Target, a YlxR family protein from Anaerolineae: MSGPTKRSRRPKHVPQRTCVVCREKTDKRQLTRIVYNDDVGVVVDPTGKLHGRGAYLCRKPTCWQKMAQGTVLDHALRTAIPPETKAELLHHYQTRLAIQPESVTGG

Starting nanobody, numbered sequentially along its chain: QVQLVESGGGLVQAGDSLRLACAASGITLSTYAMGWFRQAPGKEREYIARIRSLSGSTYYADSVKGRYTISRDNAKNTAYLQMNSLKPEDTANYYCAATDGIFILLYEEDYDYWGQGTQVTVSS

This is the structural model for those sequences.
Amino acid sequence: MSGPTKRSRRPKHVPQRTCVVCREKTDKRQLTRIVYNDDVGVVVDPTGKLHGRGAYLCRKPTCWQKMAQGTVLDHALRTAIPPETKAELLHHYQTRLAIQPESVTGG
Amino acid sequence: QVQLVESGGGLVQAGDSLRLACAASGITLSTYAMGWFRQAPGKEREYIARIRSLSGSTYYADSVKGRYTISRDNAKNTAYLQMNSLKPEDTANYYCAATDGIFILLYEEDYDYWGQGTQVTVSS
């Protein structure tokens, strides 16, 4: 029954996390960690080292749109997130995460 | 061609107030978070305050909490820092900074654009 993986049978110590919206597991380096912290509020945590309750979102635009329109992130972070903060998060995604910066041109 | 230009610095007496302004061009501040940092002679640049773009959430360093107020006027595309009860240890070059990222916003690397600074000198 068992199917071989494309890699070794033992894990390569690549941490995996689940997107809070679509529930797909992937390498956490492909996900964005969003953290609630009592001092600074809801923030994107690029290093994964901020204290607080965290949740992960994948790169799919539909997941970010659903996050902004619903309460999935509120539930995952166990805090009410104002609509303005969800709009800030969606704007962050649209300007910094949705586009892979592969431009080789200077200036 | 994003520019942030600070103004409102000067020489004042201990106990005085000043209002710094940070006028932005090349970006529309309504979608940007704004921060203020300062650098005293011989010291590293330190975080003072930040205000988030849409939520308007503010956060202050302990050294200025209760004395300083960050604000913005999106119609004028300008951020402000109201500084009250100034002390000689508030003497520094004050910098504004901006980003449209949702980071912790306490660190220099969280900001994309920087002004050139305005000097505040508080004499005793």

Every structure and binding effect described here is computed, and none is measured.

The first mutant is Ser55→Asn, in the binder's CDR2, where serine hydrogen-bonds to target Glu88 through its hydroxyl and its backbone. Computationally, it binds less favorably than the starting design, which remains the running best. Asparagine only grazes target Glu84, Thr85 and Glu88, and binder Arg52 and Ser53 lose their polar links to Glu88. The longer amide probably cannot sit as close to this helix as a small hydroxyl can.

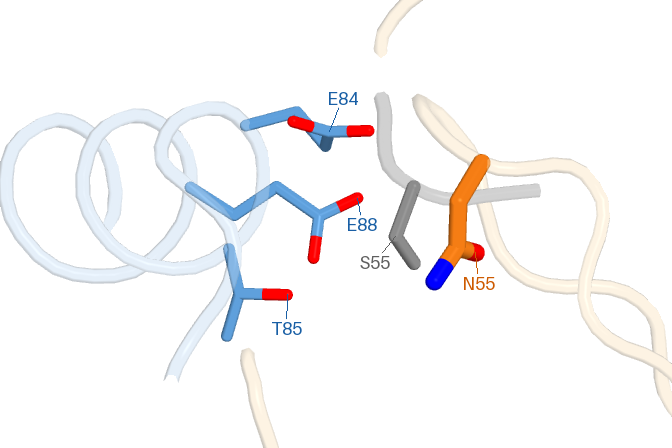
Ser55→Asn beside target Glu84, Thr85 and Glu88, with the old side chain gray, the new one orange and target residues blue. Here and below, any dashes link polar atoms that lie close in one sampled model; the text counts only contacts that most of the models share.

Arg52→Asn replaces a CDR2 arginine that hydrogen-bonds to the backbone of target Val40 and Val42 and forms a salt bridge with Glu88. The predicted effect is a far looser hold on the target. The mutant cannot be placed reliably, so its contacts are unknown. Asparagine presumably lacks the reach and charge to link the target's strand to its helix.

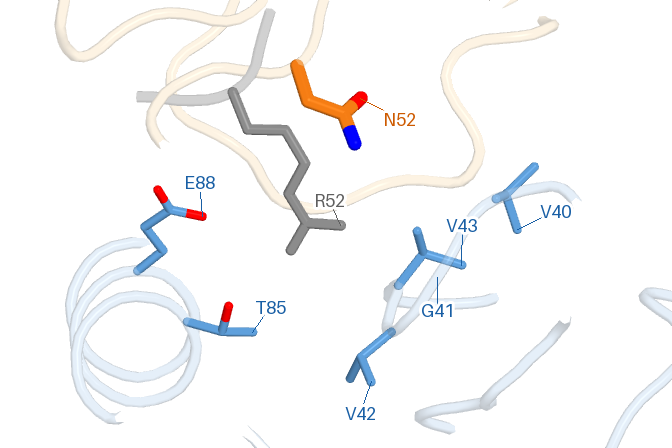
Arg52→Asn with target Val40, Val42 and Glu88.

Asp100→Thr alters a CDR3 aspartate that lies against target His91, hydrogen-bonds to His91 and Thr95, and pairs with the charge of Arg96. The mutant is expected to bind more avidly than the running best and is carried forward. Threonine rests against His91 and Thr95 and hydrogen-bonds to Thr95 and Arg96, while binder Thr31 gains a hydrogen bond to His91. A snugger fit that preserves polar contacts seems to outweigh the lost salt bridge.

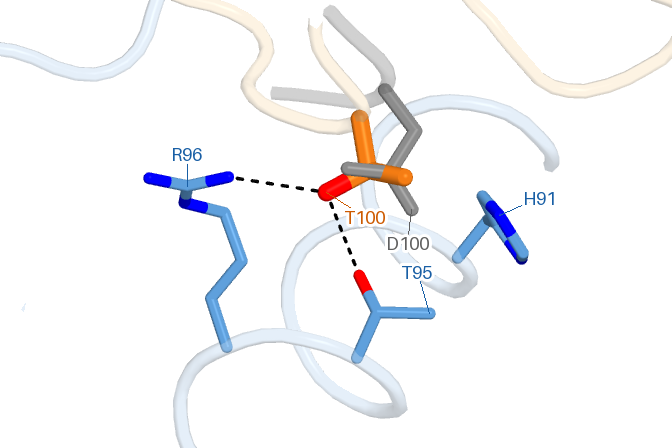
Asp100→Thr with target His91, Thr95 and Arg96.

Thr99→Gln changes the adjacent binder residue, which hydrogen-bonds to target Arg96. In predicted binding, this is a large step backward from the running best. Glutamine makes only slight contact with Arg96, binder Thr100 loses its bond to that arginine, and the salt bridge from binder Arg52 to target Glu88 disappears. The longer side chain may unsettle a closely fitted polar network.

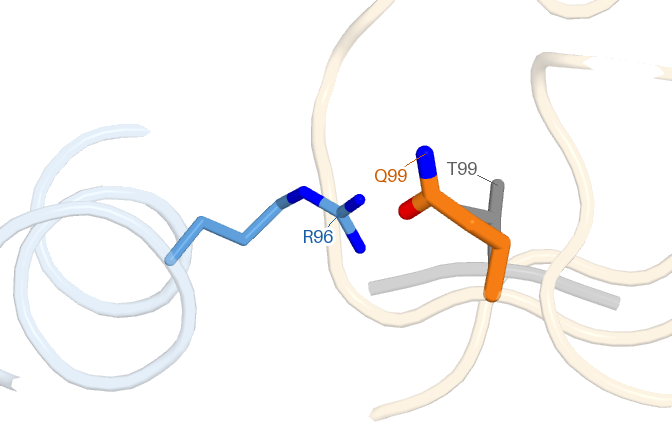
Thr99→Gln with target Arg96.

Phe103→Trp enlarges a CDR3 ring that sits against target Pro46, His92 and Arg96. After this mutation, the modelled binder holds on about as tightly as the running best, and phenylalanine stays. The indole keeps those contacts and reaches target Val44, while binder Thr31 loses its hydrogen bond to target His91. Phenylalanine may already cover the useful part of this surface.

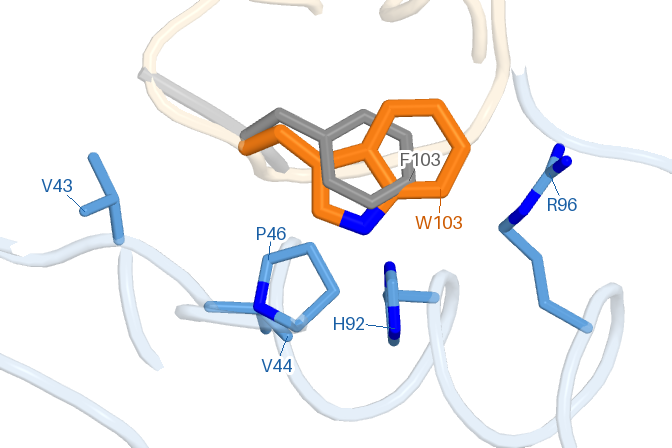
Phe103→Trp with target Val44, Pro46, His92 and Arg96.

Leu54→Phe replaces a CDR2 leucine that touches target Ala87 and Glu88 and bonds to Glu88 through its backbone. Computed binding compares favorably with the running best, and the mutation is kept alongside Thr100. Phenylalanine retains these interactions and extends to target Glu84 and His91, while binder Thr31 now bonds to His91 through its backbone instead of its side chain. The broad ring likely helps by covering more of the helix face.

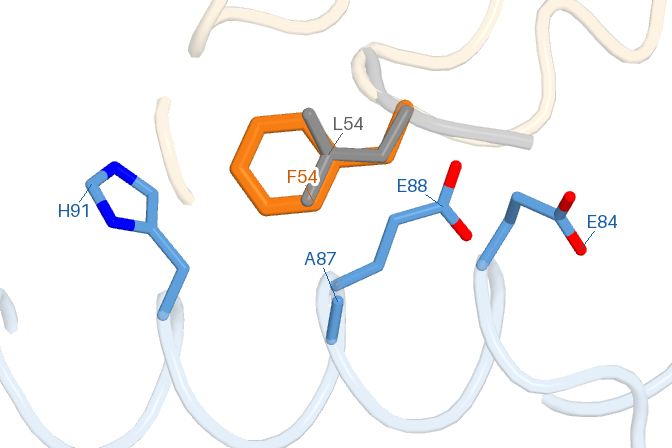
Leu54→Phe with target Glu84, Ala87, Glu88 and His91.

Asp112→Gln changes a CDR3 aspartate that forms a salt bridge with target Arg96. The mutant is predicted to bind much less avidly than the running best. Glutamine still touches Arg96 and hydrogen-bonds to it, but binder Thr31 lets go of target His91, and binder Phe54 of target Glu84. A neutral amide appears to be a poor substitute for the charge, perhaps especially now that binder position 100 is no longer acidic.

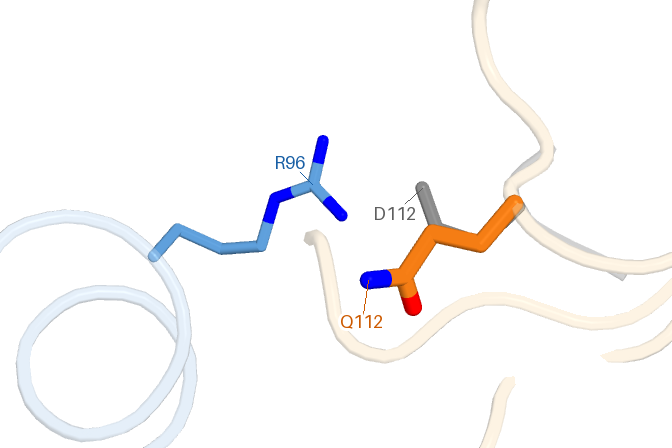
Asp112→Gln with target Arg96.

Thr100→Gly removes the binder side chain that rests on target His91 and Thr95 and hydrogen-bonds to Thr95 and Arg96. For computed binding, it is a major setback from the running best. The glycine backbone bonds to His91 and Thr95, but the packing is gone, and neither this residue nor binder Thr99 bonds to Arg96. Threonine probably both fills the space and steadies the loop.

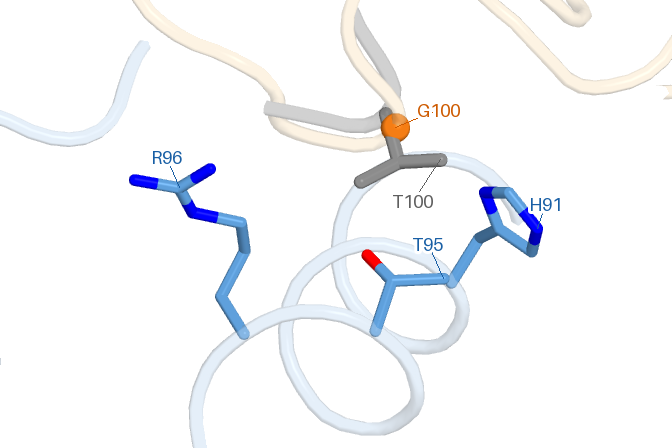
Thr100→Gly with target His91, Thr95 and Arg96.

Thr100→Tyr puts an aromatic ring in place of the same threonine, amid target His91, Thr95 and Arg96. With this change, the binder is predicted to hold on far more loosely than the running best. Tyrosine leans on Thr95 and Arg96 and bonds to Thr95 through its backbone, but gives up the His91 contact and the side-chain hydrogen bonds. Its hydroxyl likely sits too far out to stand in for threonine's.

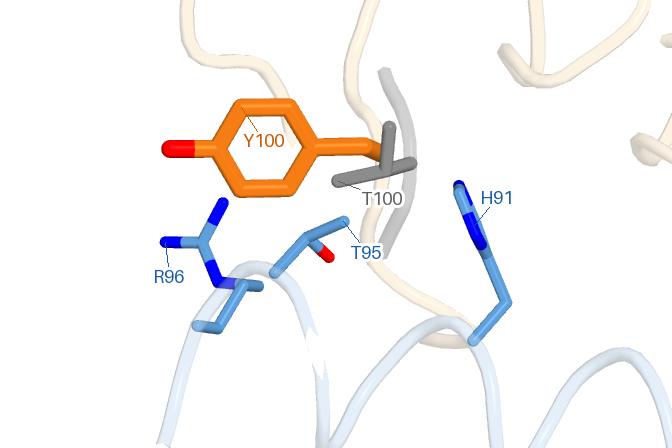
Thr100→Tyr with target His91, Thr95 and Arg96.

Thr31→Asn alters a CDR1 residue that touches target His91 and bonds to it through the backbone. Computationally, the mutant binds comparably to the running best and is not adopted. Asparagine makes the same contacts, which suggests that they depend little on the identity of the side chain.

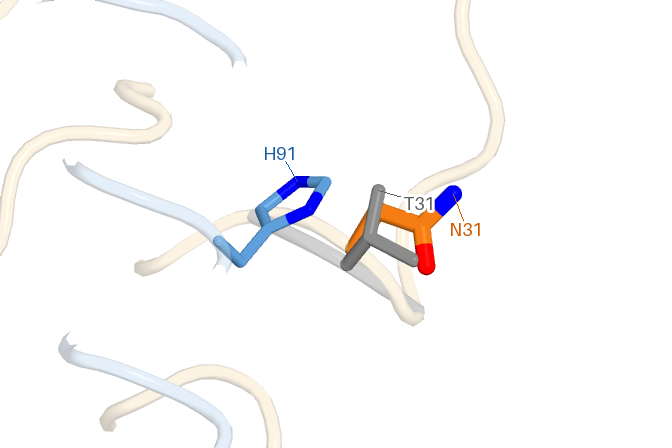
Thr31→Asn with target His91.

Ile102→Leu changes a CDR3 residue whose side chain touches target Glu88 and whose backbone hydrogen-bonds to target His92 and the Val44 backbone. The modelled hold on the target becomes tighter, and Leu102 joins the running best. Leucine keeps these contacts and adds target Leu89. That contact need not be the cause, since moving the branch point away from the main chain may simply let the loop pair more comfortably with the target's strand.

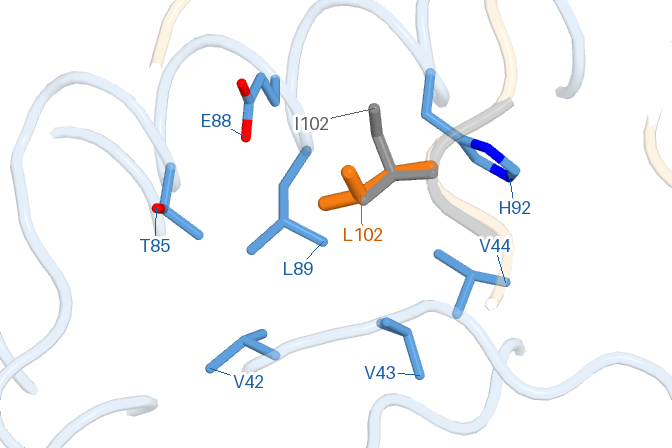
Ile102→Leu with target Val44, Glu88, Leu89 and His92.

Ser55→Thr adds a methyl group to the binder serine whose hydroxyl and backbone bond to target Glu88. The mutant is expected to bind much as the running best does, so serine stays. Threonine preserves the bonds and also lies against target Glu84, Thr85 and Glu88. Taken with the asparagine result, this suggests that a hydroxyl near the backbone matters more than added surface.

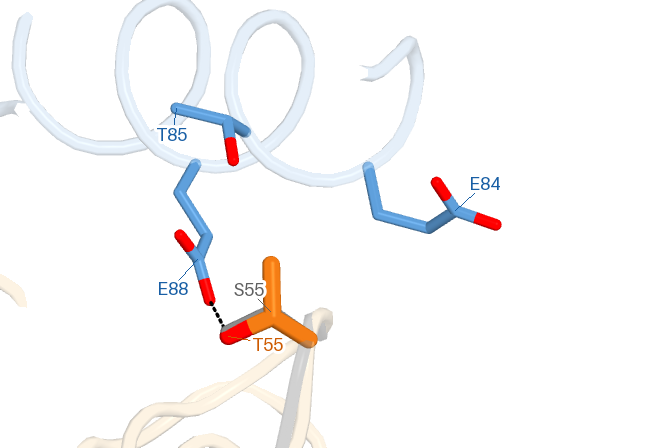
Ser55→Thr with target Glu84, Thr85 and Glu88.

Phe103→Tyr adds a hydroxyl to the binder ring lying against target Pro46, His92 and Arg96. In predicted binding it is neither a gain nor a loss, and the running best is unchanged. Tyrosine keeps the contacts, reaches target Val44 and hydrogen-bonds to Arg96. The new bond may only repay the cost of taking the hydroxyl out of water.

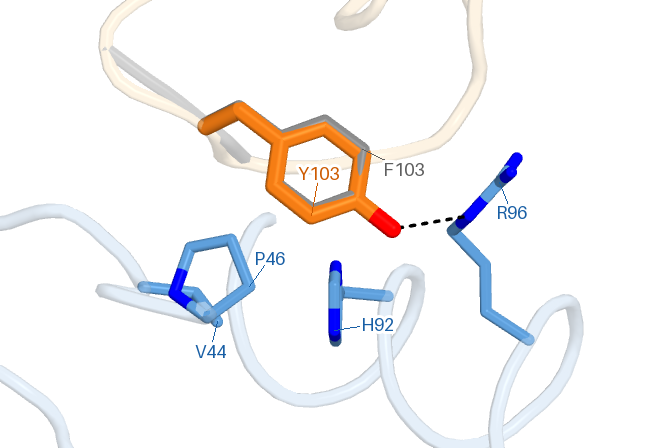
Phe103→Tyr with target Val44, Pro46, His92 and Arg96.

Leu102→Asp introduces an acid where the binder's leucine touches target Glu88 and Leu89 and makes backbone bonds to Val44 and His92. The modelled binder then holds on more loosely than the running best. The backbone bonds survive, but the carboxylate lies close to that of Glu88, and binder Arg52 loses its bond to target Val40. Repulsion between like charges is the likely cause.

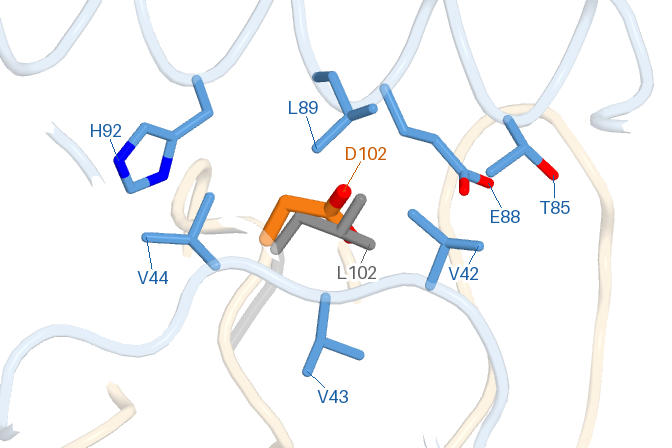
Leu102→Asp with target Val44, Glu88, Leu89 and His92.

Thr31→Ser trims a methyl group from the CDR1 residue that meets target His91 through packing and a backbone hydrogen bond. Computed binding is on a par with the running best, which keeps threonine. Serine reproduces the contacts, as asparagine does, so the methyl appears dispensable.

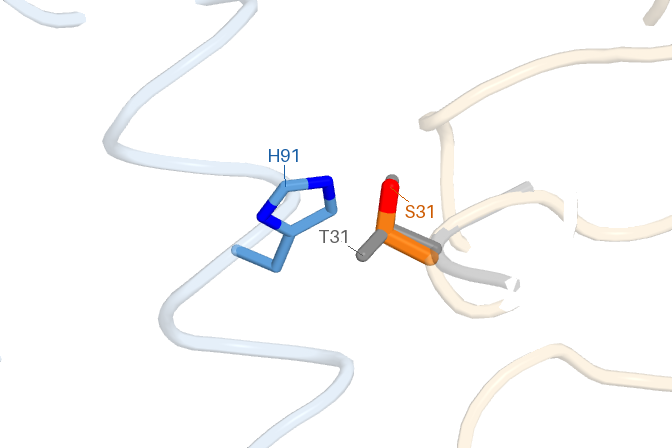
Thr31→Ser with target His91.

Thr100→Tyr comes up again, now in the binder carrying Leu102, with threonine still engaging target His91, Thr95 and Arg96. The predicted hold is far looser than that of the running best. Tyrosine touches Thr95 and Arg96 without hydrogen-bonding to either, and binder Thr31 no longer rests on His91. The ring again seems too large for a site suited to a short polar side chain.

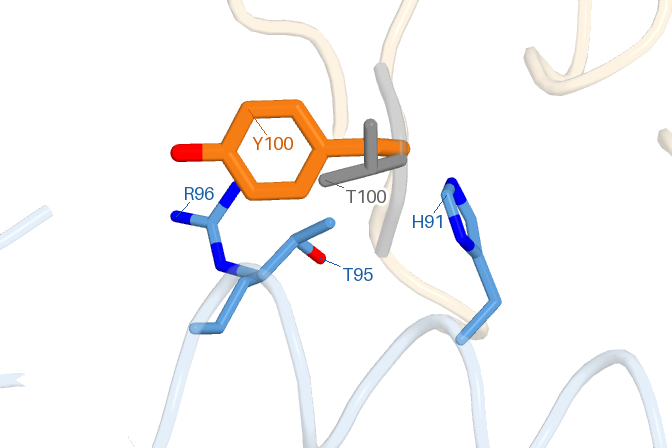
Thr100→Tyr with target His91, Thr95 and Arg96.

Arg52→Gln replaces the binder arginine that bonds to the backbone of target Val40 and Val42 and lies against Glu88 in a salt bridge. The mutant is expected to bind far less avidly than the running best. Glutamine merely brushes Glu88. Binder Arg50 picks up a bond to the Val40 backbone, but binder Thr99 loses its bond to target Arg96. As with asparagine, a neutral amide apparently cannot do the bridging work of the long, charged arginine.

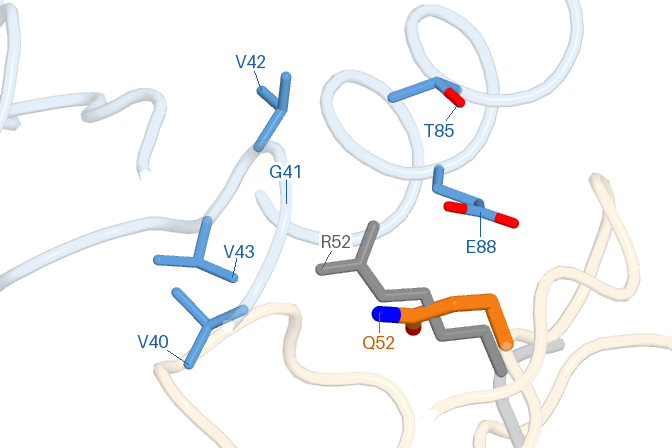
Arg52→Gln with target Val40, Val42 and Glu88.

Ser53→Thr changes a CDR2 serine that is now only in marginal contact with target Glu88. In terms of computed binding, it is level with the running best and is not kept. Threonine gains a backbone hydrogen bond to Glu88, while binder Thr31 and Thr100 lose their packing against target His91. These shifts may cancel.

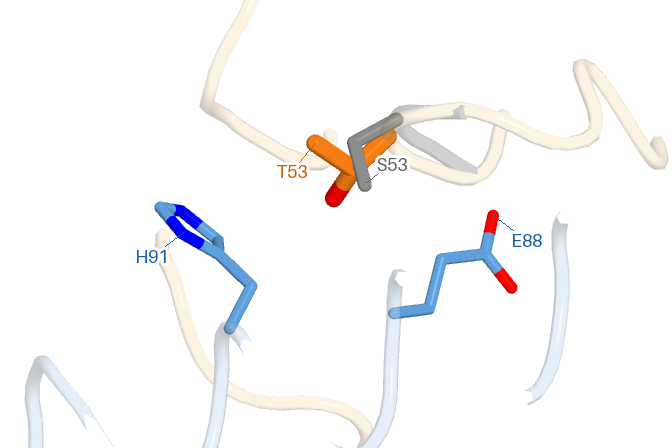
Ser53→Thr with target Glu88 and His91.

Leu102→Gly removes the binder side chain that touches target Glu88 and Leu89. Afterward, the binder is predicted to hold on about as tightly as the running best, which retains leucine. Glycine keeps the backbone bonds to target Val44 and His92, although binder Arg52 loses its bonds to target Val40 and Val42, and binder Phe54 its bond to Glu88. The contacts do not explain why these losses cost so little. Position 102 may act mainly through its backbone, with isoleucine's branching and aspartate's charge each carrying a penalty.

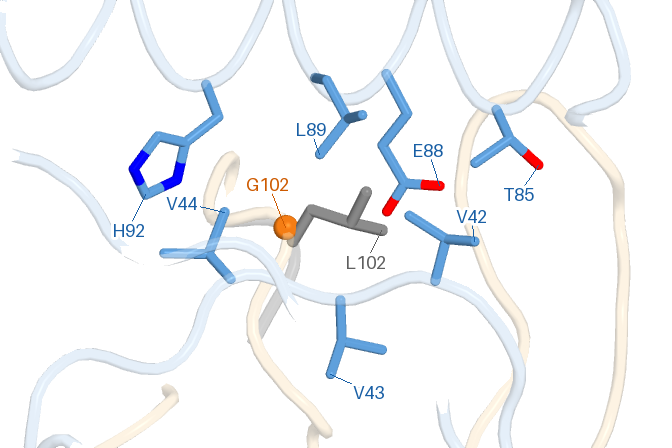
Leu102→Gly with target Val44, Glu88, Leu89 and His92.

The best design overall is Leu54→Phe/Asp100→Thr/Ile102→Leu. It is predicted to bind far better than the starting nanobody, and its interface is modelled with confidence.

Final sequence: QVQLVESGGGLVQAGDSLRLACAASGITLSTYAMGWFRQAPGKEREYIARIRSFSGSTYYADSVKGRYTISRDNAKNTAYLQMNSLKPEDTANYYCAATTGLFILLYEEDYDYWGQGTQVTVSS

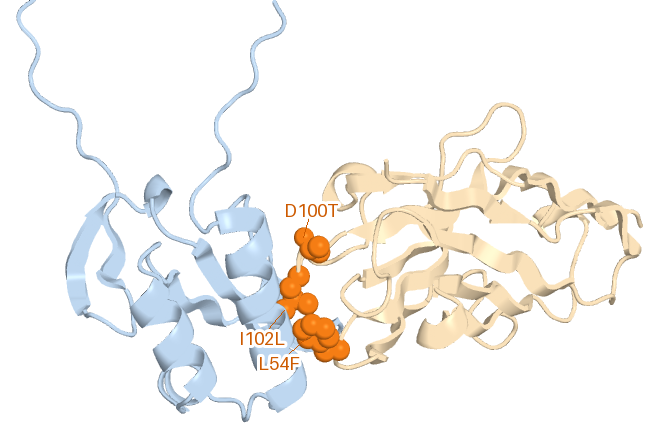
The whole final complex, with the target pale blue, the binder pale orange and the side chains changed by Leu54→Phe/Asp100→Thr/Ile102→Leu as orange spheres.

The predictions favor a binder that covers the target's helical face from Ala87 to Arg96 and hydrogen-bonds to the strand backbone from Val40 to Val44, with complementary charges as anchors. Binder Arg52 ties target Glu88 to that strand, and binder Asp112 pairs with target Arg96. Neutral amides at either binder position sharply weaken computed binding.

Around target His91, Thr95 and Arg96, the predictions favor threonine at binder positions 99 and 100. Glutamine at 99 and glycine or tyrosine at 100 are costly, and threonine at 100 outperforms even an aspartate that forms a salt bridge. Near target Glu88, they favor phenylalanine over leucine at binder position 54, and a short hydroxyl side chain over asparagine at 55.

At binder position 102, the models prefer a residue that pairs with the backbone of target Val44 without branching next to the main chain or placing an acid beside target Glu88. Leucine and glycine serve about equally. Binder position 103 accepts phenylalanine, tyrosine or tryptophan, though nothing non-aromatic is tested there, and positions 31 and 53 tolerate the small polar replacements tried. Extra contacts at binder positions 53, 55 and 103 bring no clear predicted gain.